Scientist: Which surface of the target does this binder cover?

Colleague: A patch of helices and loops on 2-hydroxychromene-2-carboxylate isomerase from Burkholderiales, mixing hydrophobic and charged side chains. All structures and binding effects here are computed, not measured.

Scientist: The target sequence is: MPVSPITFYFDFTSPYSYLASTRIEALAAKHDRGIEWVPILLGPVFAATGAKALVDQPIKGDYALIDIPRSARFLGVPYRHPERFPVATYQAARVVIGLQREHPDKAAPWVHACFDAYFAHNRNISDMPVLHELARKLGLEPAQVDAWCGDAQIKAQLKANVDRALQSGVCGAPFFVVDDEPFWGVDRLPQLDAWLTARF

The starting 85-residue minibinder is: SERDELIRLLAKATTIKESEEAFKEFLGDDPGLQSLAYDFNGQLMEILDASKKYGADSPEFIALVSKLYDMVVDSPDVYASDDNQ

Here is the predicted structure of the unmutated complex.
């Protein structure tokens, strides 16, 4: 029987989703599992759950500005907090969905390119010229990016991703589900690893 | 027009908090649409910076607010609450 993938719900505006993205492939490969990359948008998730973004919370927001770069250093991952944060990520998310439909082998590379551009190089991934540059590096035509961003079925799929996330109990990003077991946060990856080794 | 209304509302803002409130006023009462103020906060910061640098009647300010408006109308399918769709 084929083994189910690890479902990874992420928003490109989430610094902790960026950190998790640098680890999840090796973790999945260790356990002979695939990854289902599910882009979501945190705004609608927070609206539906009554939550506030960590960075917008008094006191906790100040801690997050310390914790995020420290967590990146702990993991050995480059991090440069972007000047414009958060930014619109729905276009980058629509491209993930277009790639999953037409060029699935490029979907994960696109996810990495967007996260790296935004959180390692301070590139504003809400700018279509930035997304076009990233697309060219992956051998994708800028016109295809524009077509996917305007595609009605891709727009509907992004809405469906958010709806699915809420139905699955996703309350923030990164969020992982494997064999119906949820793990919220990059700091839960060690538990996910242990769980897949010997359920507890 | 709705575009002109957004330009007018954001022209009054002098802080990011005021920009967020003005944007939320434009978006209306739907909590899903209200969450655009979070997700697009960097765009609001860019618009506020342009207002301070070039003036709220400048072509630079108007172009950035128009771009924000275009993004709002391109994204409501995922942001609007199911009760409002």
């Amino acid at each position: 029987m084929p083994v189910s993938p690890i479902t990874f719900y992420f928003d490109f505006t989430s610094p902790y989703s960026y950190l998790a993205s640098t680890r999840i492939e090796a973790l999945a490969a260790k356990h002979d599992r695939g990854i289902e990359w599910v882009p979501i948008l945190l705004g609608p998730v927070f609206a539906a759950t009554g939550a506030k973004a960590l960075v917008d919370q008094p006191i906790k927001g100040d801690y997050a500005l310390i914790d995020i770069p420290r967590s990146a250093r702990f993991l050995g991952v480059p991090y440069r907090h972007p000047e414009r944060f958060p930014v619109a990520t729905y276009q980058a998310a629509r491209v993930v969905i277009g790639l999953q439909r037409e060029h699935p082998d490029k979907a994960a590379p696109w996810v990495h390119a967007c996260f790296d551009a935004y959180f390692a190089h301070n590139r504003n991934i809400s700018d279509m010229p930035v997304l076009h540059e990233l697309a060219r590096k992956l051998g994708l035509e800028p016109a295809q990016v524009d077509a996917w961003c305007g595609d009605a079925q891709i727009k509907a799929q992004l809405k469906a991703n958010v709806d699915r996330a809420l139905q699955s109990g996703v309350c923030g990003a990164p969020f992982f589900v494997v064999d119906d077991e949820p793990f919220w946060g990059v700091d839960r990856l060690p538990q996910l690893d242990a769980w897949l080794t010997a359920r507890f | 027009s709705e575009r002109d209304e957004l330009i007018r509302l954001l022209a009054k803002a002098t802080t990011i908090k005021e920009s967020e409130e003005a944007f939320k006023e434009f978006l209306g009462d739907d909590p899903g649409l209200q969450s655009l103020a979070y997700d697009f906060n960097g765009q609001l910061m860019e618009i506020l910076d342009a207002s301070k640098k070039y003036g709220a009647d400048s072509p630079e300010f108007i172009a950035l607010v128009s771009k924000l408006y275009d993004m709002v109308v391109d994204s409501p399918d995922v942001y609007a609450s199911d009760d409002n769709q």

Let's spell out binder residues and keep three-letter names for the target's. What about tyrosine 38 to tryptophan, glycine 42 to methionine and glutamate 46 to aspartate?

Colleague: In binder helix 3, the tyrosine rests against Phe46, Ala53 and Pro86, the glycine backbone hydrogen-bonds to Pro86, and the glutamate grazes Arg84. Predicted affinity is far lower than for the parent, the best design so far. Tryptophan gains Asp56 but loses Phe46, while methionine and aspartate engage Arg84. The glycine's bond disappears, perhaps through crowding.

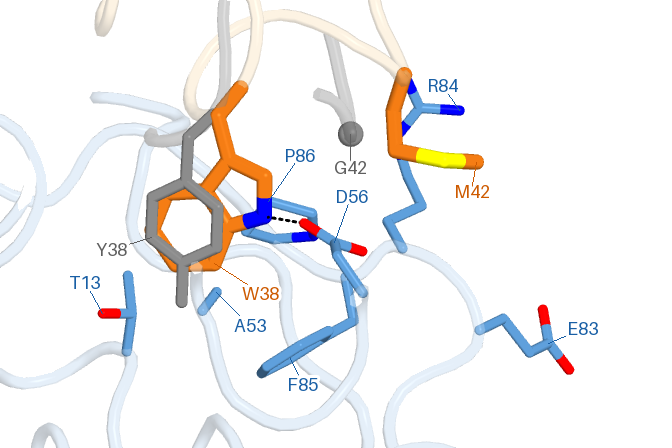
Tyrosine 38 to tryptophan and glycine 42 to methionine near Asp56, Arg84 and Pro86, with old side chains gray, new ones orange and target residues blue. Throughout, dashed lines are the polar contacts of just the one model drawn; a bond that most other predictions lack is treated as absent in the text.

Scientist: And tyrosine 79 to tryptophan?

Colleague: This helix 4 tyrosine lies against Leu41 and Pro44. The substitution comes out far behind in the prediction. Tryptophan keeps both partners, but helix 3 loses hydrogen bonds to Gly43 and Ala88, suggesting that the larger ring shifts the binder.

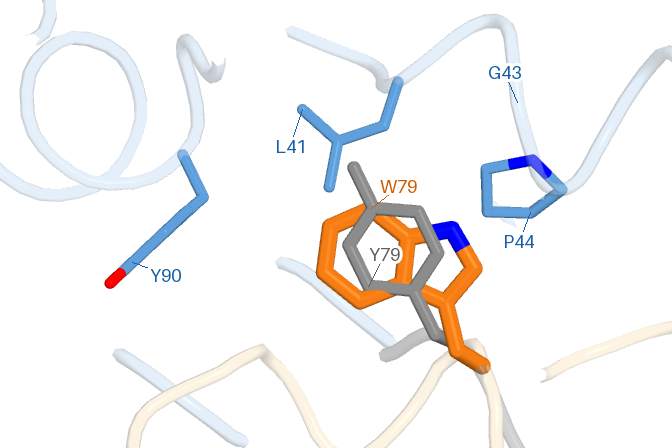
Tyrosine 79 to tryptophan beside Leu41 and Pro44.

Scientist: What does aspartate 39 to alanine do?

Colleague: The aspartate hydrogen-bonds to the Gly43 and Ala88 backbones, near negatively charged Asp11. Predicted affinity is essentially unchanged, so the parent stays. Alanine keeps only the Ala88 bond; relief from repulsion may offset the loss.

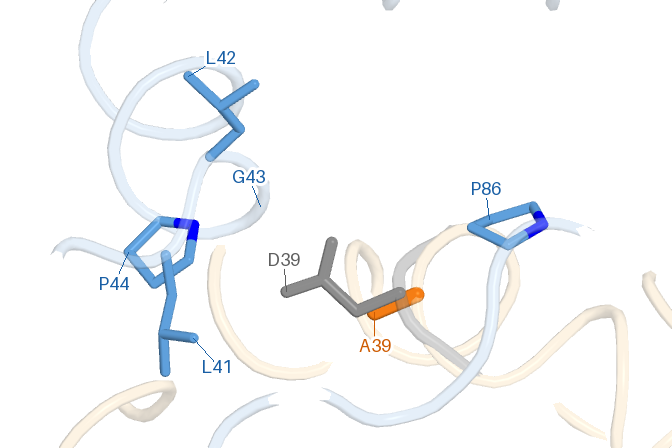
Aspartate 39 to alanine near Gly43 and Pro86.

Scientist: How about methionine 45 to tyrosine, aspartate 74 to glutamine, aspartate 77 to tryptophan and aspartate 82 to tyrosine?

Colleague: The methionine skims the Arg84 loop, and the aspartates form salt bridges with Arg94, Lys155 and Lys159. This step badly underperforms in silico. No reliable pose emerges, plausibly because that basic patch loses three acidic partners.

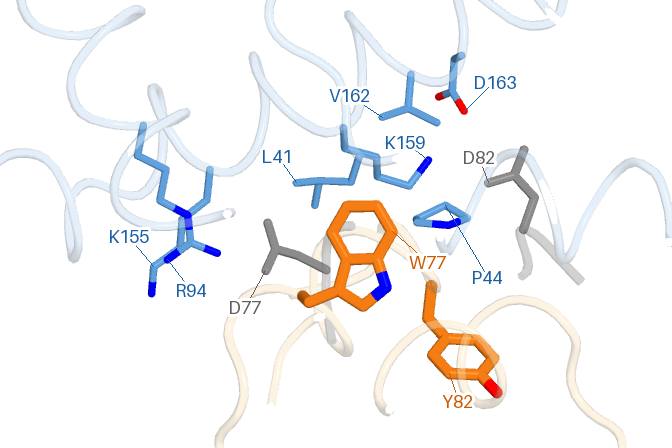
Aspartate 77 to tryptophan and aspartate 82 to tyrosine near Arg94, Lys155 and Lys159.

Scientist: And glutamate 20 to arginine, tyrosine 38 to threonine and asparagine 84 to serine?

Colleague: Only the tyrosine has steady contacts, with Phe46, Ala53 and Pro86. The variant comes out ahead in the prediction and becomes the parent. Arginine, on helix 2, forms a salt bridge with Asp56, threonine hydrogen-bonds to that same acid, and serine stays free. Complementing Asp56 probably helps, though no substitution is isolated.

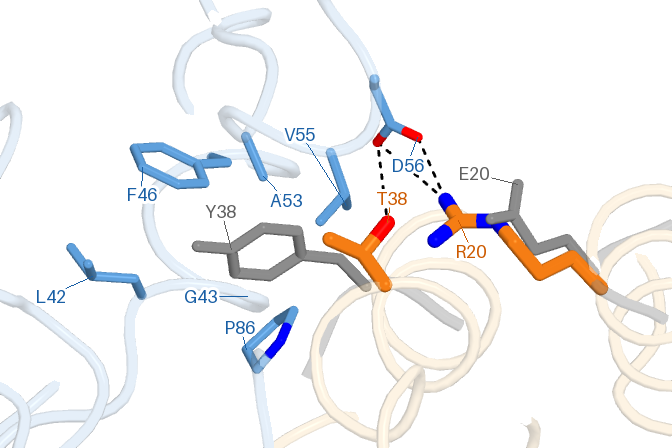
Tyrosine 38 to threonine and glutamate 20 to arginine near Ala53 and Asp56.

Scientist: What of phenylalanine 40 to glutamine, glycine 42 to arginine, aspartate 77 to serine and valine 78 to threonine?

Colleague: Phenylalanine covers Ala88 and Tyr90, glycine bonds to Pro86, aspartate brushes Lys159, and valine nestles among Leu41, Leu158, Lys159 and Val162. Predicted affinity is much lower, with no dependable pose. Making hydrophobic contacts polar and crowding the glycine site could both contribute.

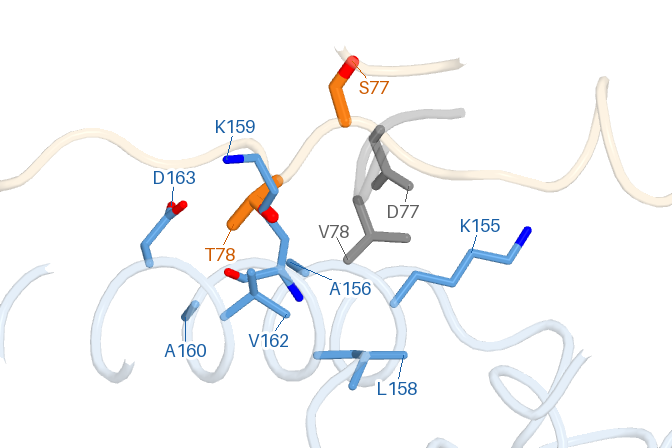
Valine 78 to threonine and aspartate 77 to serine, overlaid on the parent's pose near Leu158 and Lys159.

Scientist: Next, methionine 45 to glutamate, glutamate 46 to asparagine, aspartate 49 to leucine and aspartate 74 to glutamate?

Colleague: Methionine 45 and aspartate 49 engage Arg84, glutamate 46 sits near Asp127, and aspartate 74 touches Tyr90 while bridging Arg94 and Lys155. The step underperforms in silico. Positions 45 and 46 contact Arg84, but 49 and 74 lose their salt bridges, a likely cost.

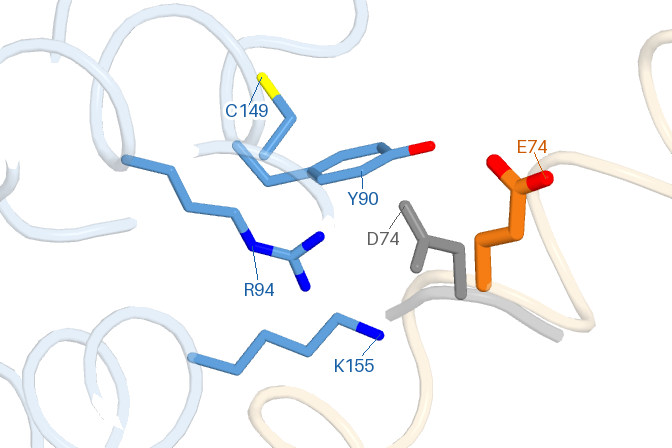
Aspartate 74 to glutamate near Tyr90, Arg94 and Lys155.

Scientist: And threonine 38 to tyrosine, glutamine 43 to glutamate and methionine 71 to lysine?

Colleague: Threonine hydrogen-bonds to Asp56, glutamine to Ala88 and Ser126, and methionine leans on Tyr90. The prediction is about level, and the parent stays. Those contacts survive and lysine adds bonds to Ser126, but arginine 20 loses Asp56, possibly cancelling the gain.

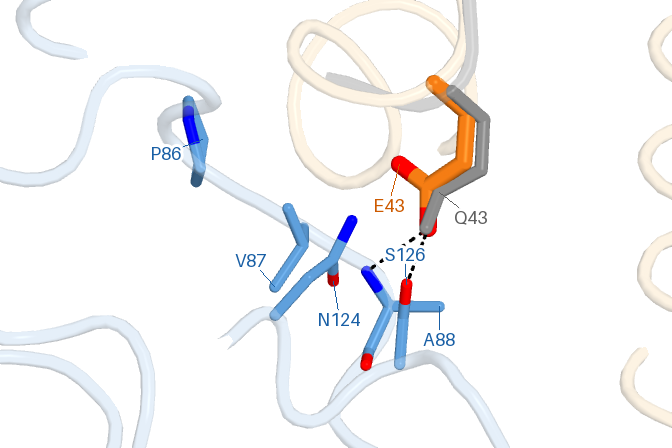
Glutamine 43 to glutamate near Val87, Ala88 and Ser126.

Scientist: What about phenylalanine 40 to tyrosine, methionine 45 to arginine, aspartate 49 to tyrosine and valine 78 to alanine?

Colleague: Phenylalanine meets Ala88 and Tyr90, methionine and aspartate hold Arg84, and valine occupies the Leu41 and Leu158 patch. The variant falls far behind in the prediction. Arginine bonds to the Phe85 backbone, but tyrosine 40 keeps only Ala88, tyrosine 49 has no partner, and alanine reaches only Lys159. Lost packing and charge pairing may explain it.

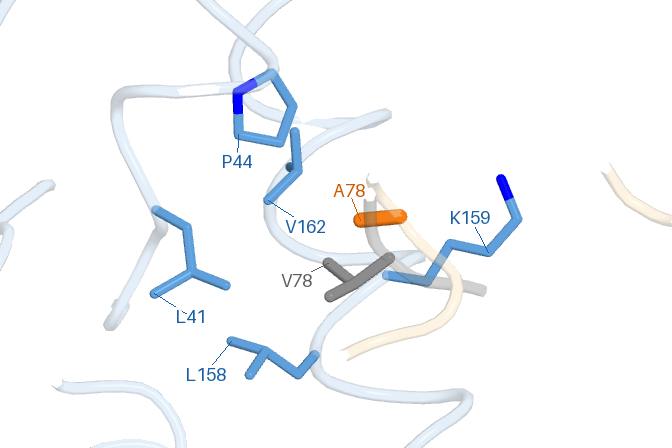
Valine 78 to alanine near Leu41, Leu158 and Lys159.

Scientist: Then glycine 32 to serine, threonine 38 to methionine, aspartate 39 to serine and phenylalanine 40 to leucine?

Colleague: Glycine grazes Ala47, threonine bonds to Asp56, aspartate to Gly43, and phenylalanine contacts Ala88 and Tyr90. Predicted affinity is far lower. The serines make little contact, and leucine keeps Ala88. Asp56 touches methionine but loses both polar partners, which probably matters.

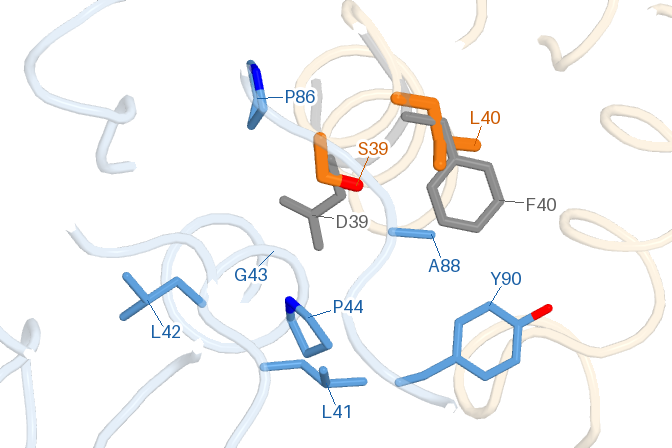
Aspartate 39 to serine and phenylalanine 40 to leucine near Gly43, Ala88 and Tyr90.

Scientist: How do arginine 20 to asparagine, aspartate 74 to glutamate and aspartate 82 to proline fare?

Colleague: Arginine pairs with Asp56, aspartate 74 with Arg94 and Lys155, and aspartate 82 with Lys159. This step comes out behind in the prediction. Glutamate keeps its bridges, while asparagine and proline lose theirs, perhaps weakening the interface's edges.

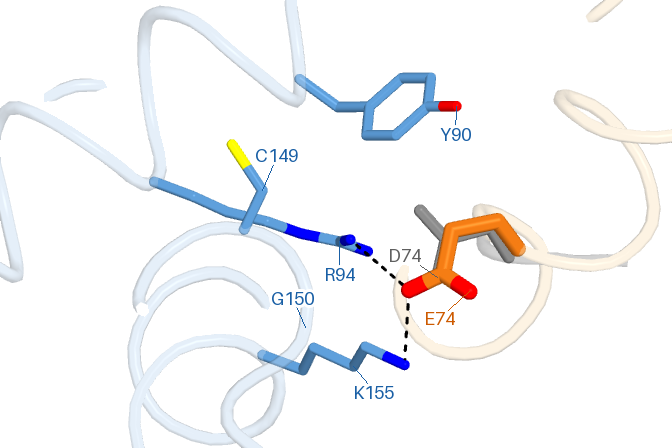
Aspartate 74 to glutamate beside Arg94 and Lys155.

Scientist: And aspartate 39 to serine, glycine 42 to phenylalanine and aspartate 74 to lysine?

Colleague: The first two bond to Gly43 and Pro86, and the third bridges Arg94 and Lys155. In silico, the variant underperforms heavily. Its placement is uncertain, but a ring could crowd the Pro86 loop, and lysine would face positive charges.

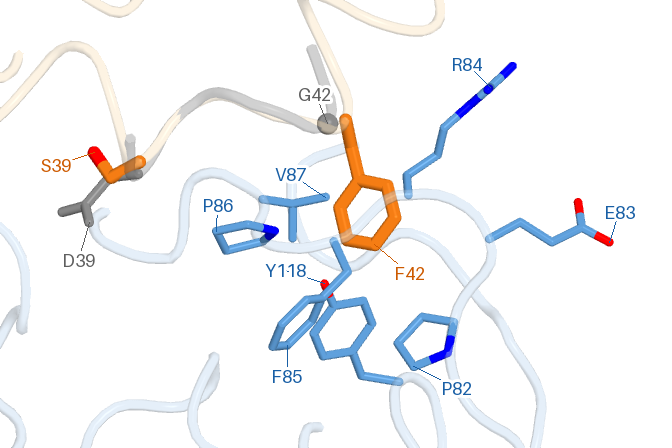
Glycine 42 to phenylalanine and aspartate 39 to serine, overlaid on the parent's pose near Phe85 and Pro86.

Scientist: What of aspartate 39 to alanine, phenylalanine 40 to methionine, glutamine 43 to glutamate and glutamate 46 to serine?

Colleague: Aspartate bonds to Gly43, phenylalanine covers Ala88 and Tyr90, glutamine contacts Val87, Ala88 and Ser126, and glutamate lies near Asp127. Predicted affinity is higher, so all four carry forward. Alanine makes a backbone bond with Ala88, methionine keeps only Ala88, glutamate 43 preserves glutamine's contacts, and serine hydrogen-bonds to Arg84. Less repulsion from Asp127 may contribute.

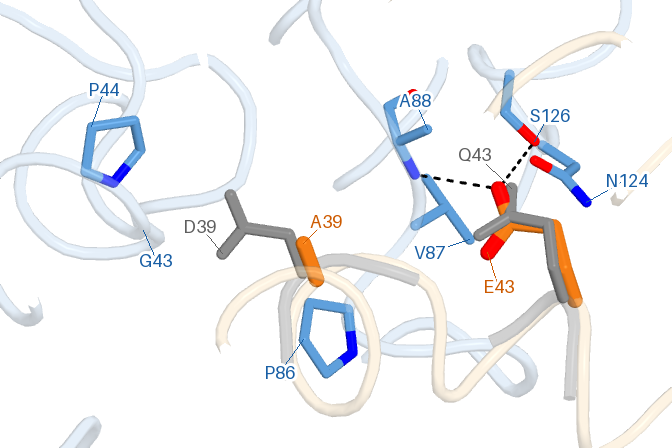
Glutamine 43 to glutamate and aspartate 39 to alanine near Ala88 and Ser126.

Scientist: And proline 76 to glutamate?

Colleague: This helix 4 proline has no lasting target contact. The substitution outperforms the parent in silico and is kept. Glutamate has no partner either, though aspartate 74 regains packing against Tyr90 that the previous step removes. Contacts explain little; replacing proline may steady the helix.

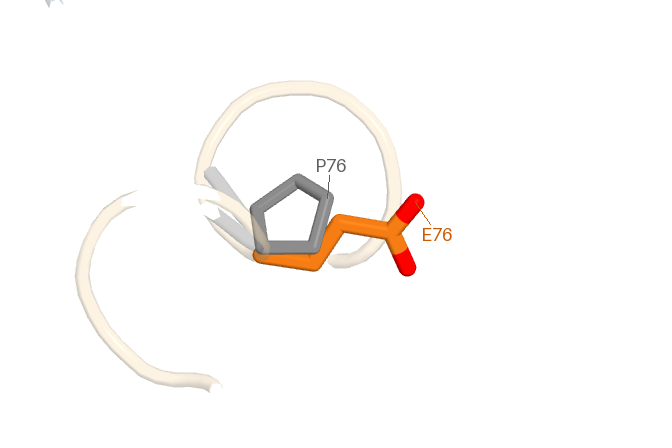
Proline 76 to glutamate, with no target residue close enough to draw.

Scientist: How about aspartate 49 to methionine, aspartate 74 to glutamate and tyrosine 79 to leucine?

Colleague: Aspartate 49 pairs with Arg84, aspartate 74 holds Tyr90, Arg94 and Lys155, and tyrosine spans Leu41 and Pro44. The prediction puts this step far behind. Methionine merely brushes Arg84, glutamate loses the Tyr90 hydrogen bond, and leucine misses Leu41. These losses probably add up.

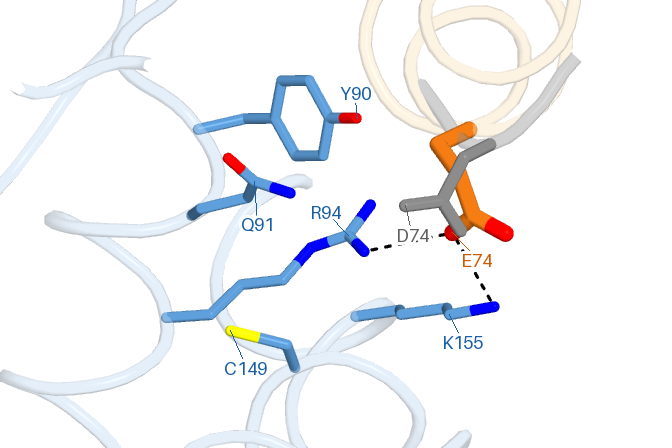
Aspartate 74 to glutamate among Tyr90, Arg94 and Lys155.

Scientist: What does aspartate 77 to arginine do?

Colleague: In this parent, the aspartate pairs with Arg94. Predicted affinity hardly moves, and the parent stays. Arginine only grazes Lys159, which loses its bridge to aspartate 82, so both bridges seem dispensable here.

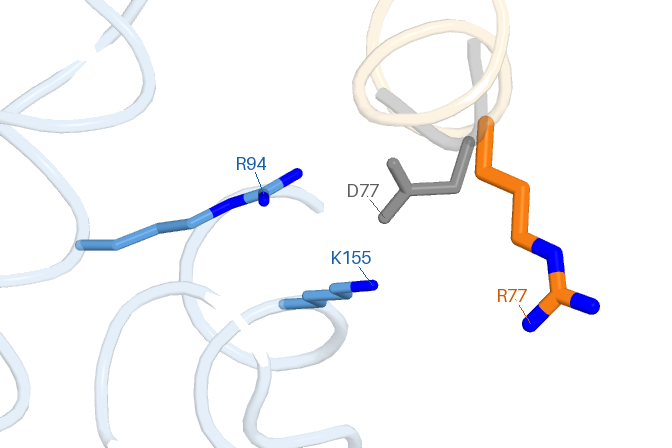
Aspartate 77 to arginine near Arg94 and Lys155.

Scientist: Which design is best overall?

Colleague: The parent carrying arginine 20, threonine 38, alanine 39, methionine 40, glutamate 43, serine 46, glutamate 76 and serine 84. It comes out far ahead of the start in the prediction, with a confidently modelled interface.

Its sequence is: SERDELIRLLAKATTIKESREAFKEFLGDDPGLQSLATAMNGELMSILDASKKYGADSPEFIALVSKLYDMVVDSEDVYASDDSQ

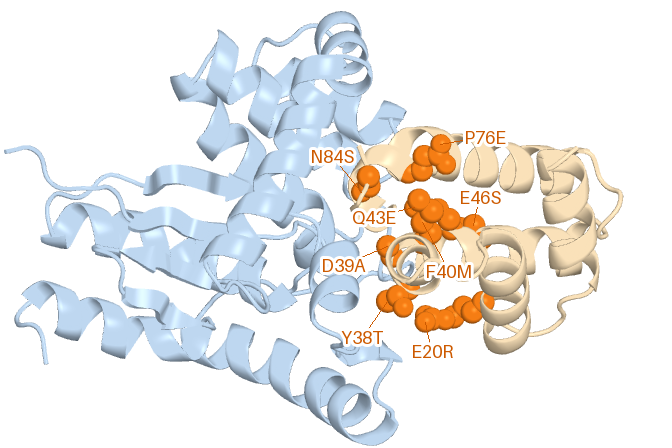
The final complex, with the target pale blue, the binder pale orange and substituted side chains as orange spheres.

Scientist: So what does this target want from a binder?

Colleague: Along helix 3, the predictions favor close backbone contact with Pro86 and Ala88, using glycine 42 and a small residue at 39. Around these, they favor polar partners: arginine 20 and threonine 38 for Asp56, glutamate or glutamine 43 for Ser126, and serine 46 and aspartate 49 for Arg84. On helix 4, they favor aspartate 74 against Tyr90, Arg94 and Lys155, valine 78 and tyrosine 79 on the hydrophobic patch around Leu41, and glutamate over proline at 76.

They disfavor tryptophan at 79. Bulk at 42, a smaller or polar side chain at 78, and replacing aspartate 49 or 74 also look worth avoiding, though that evidence comes only from combined substitutions.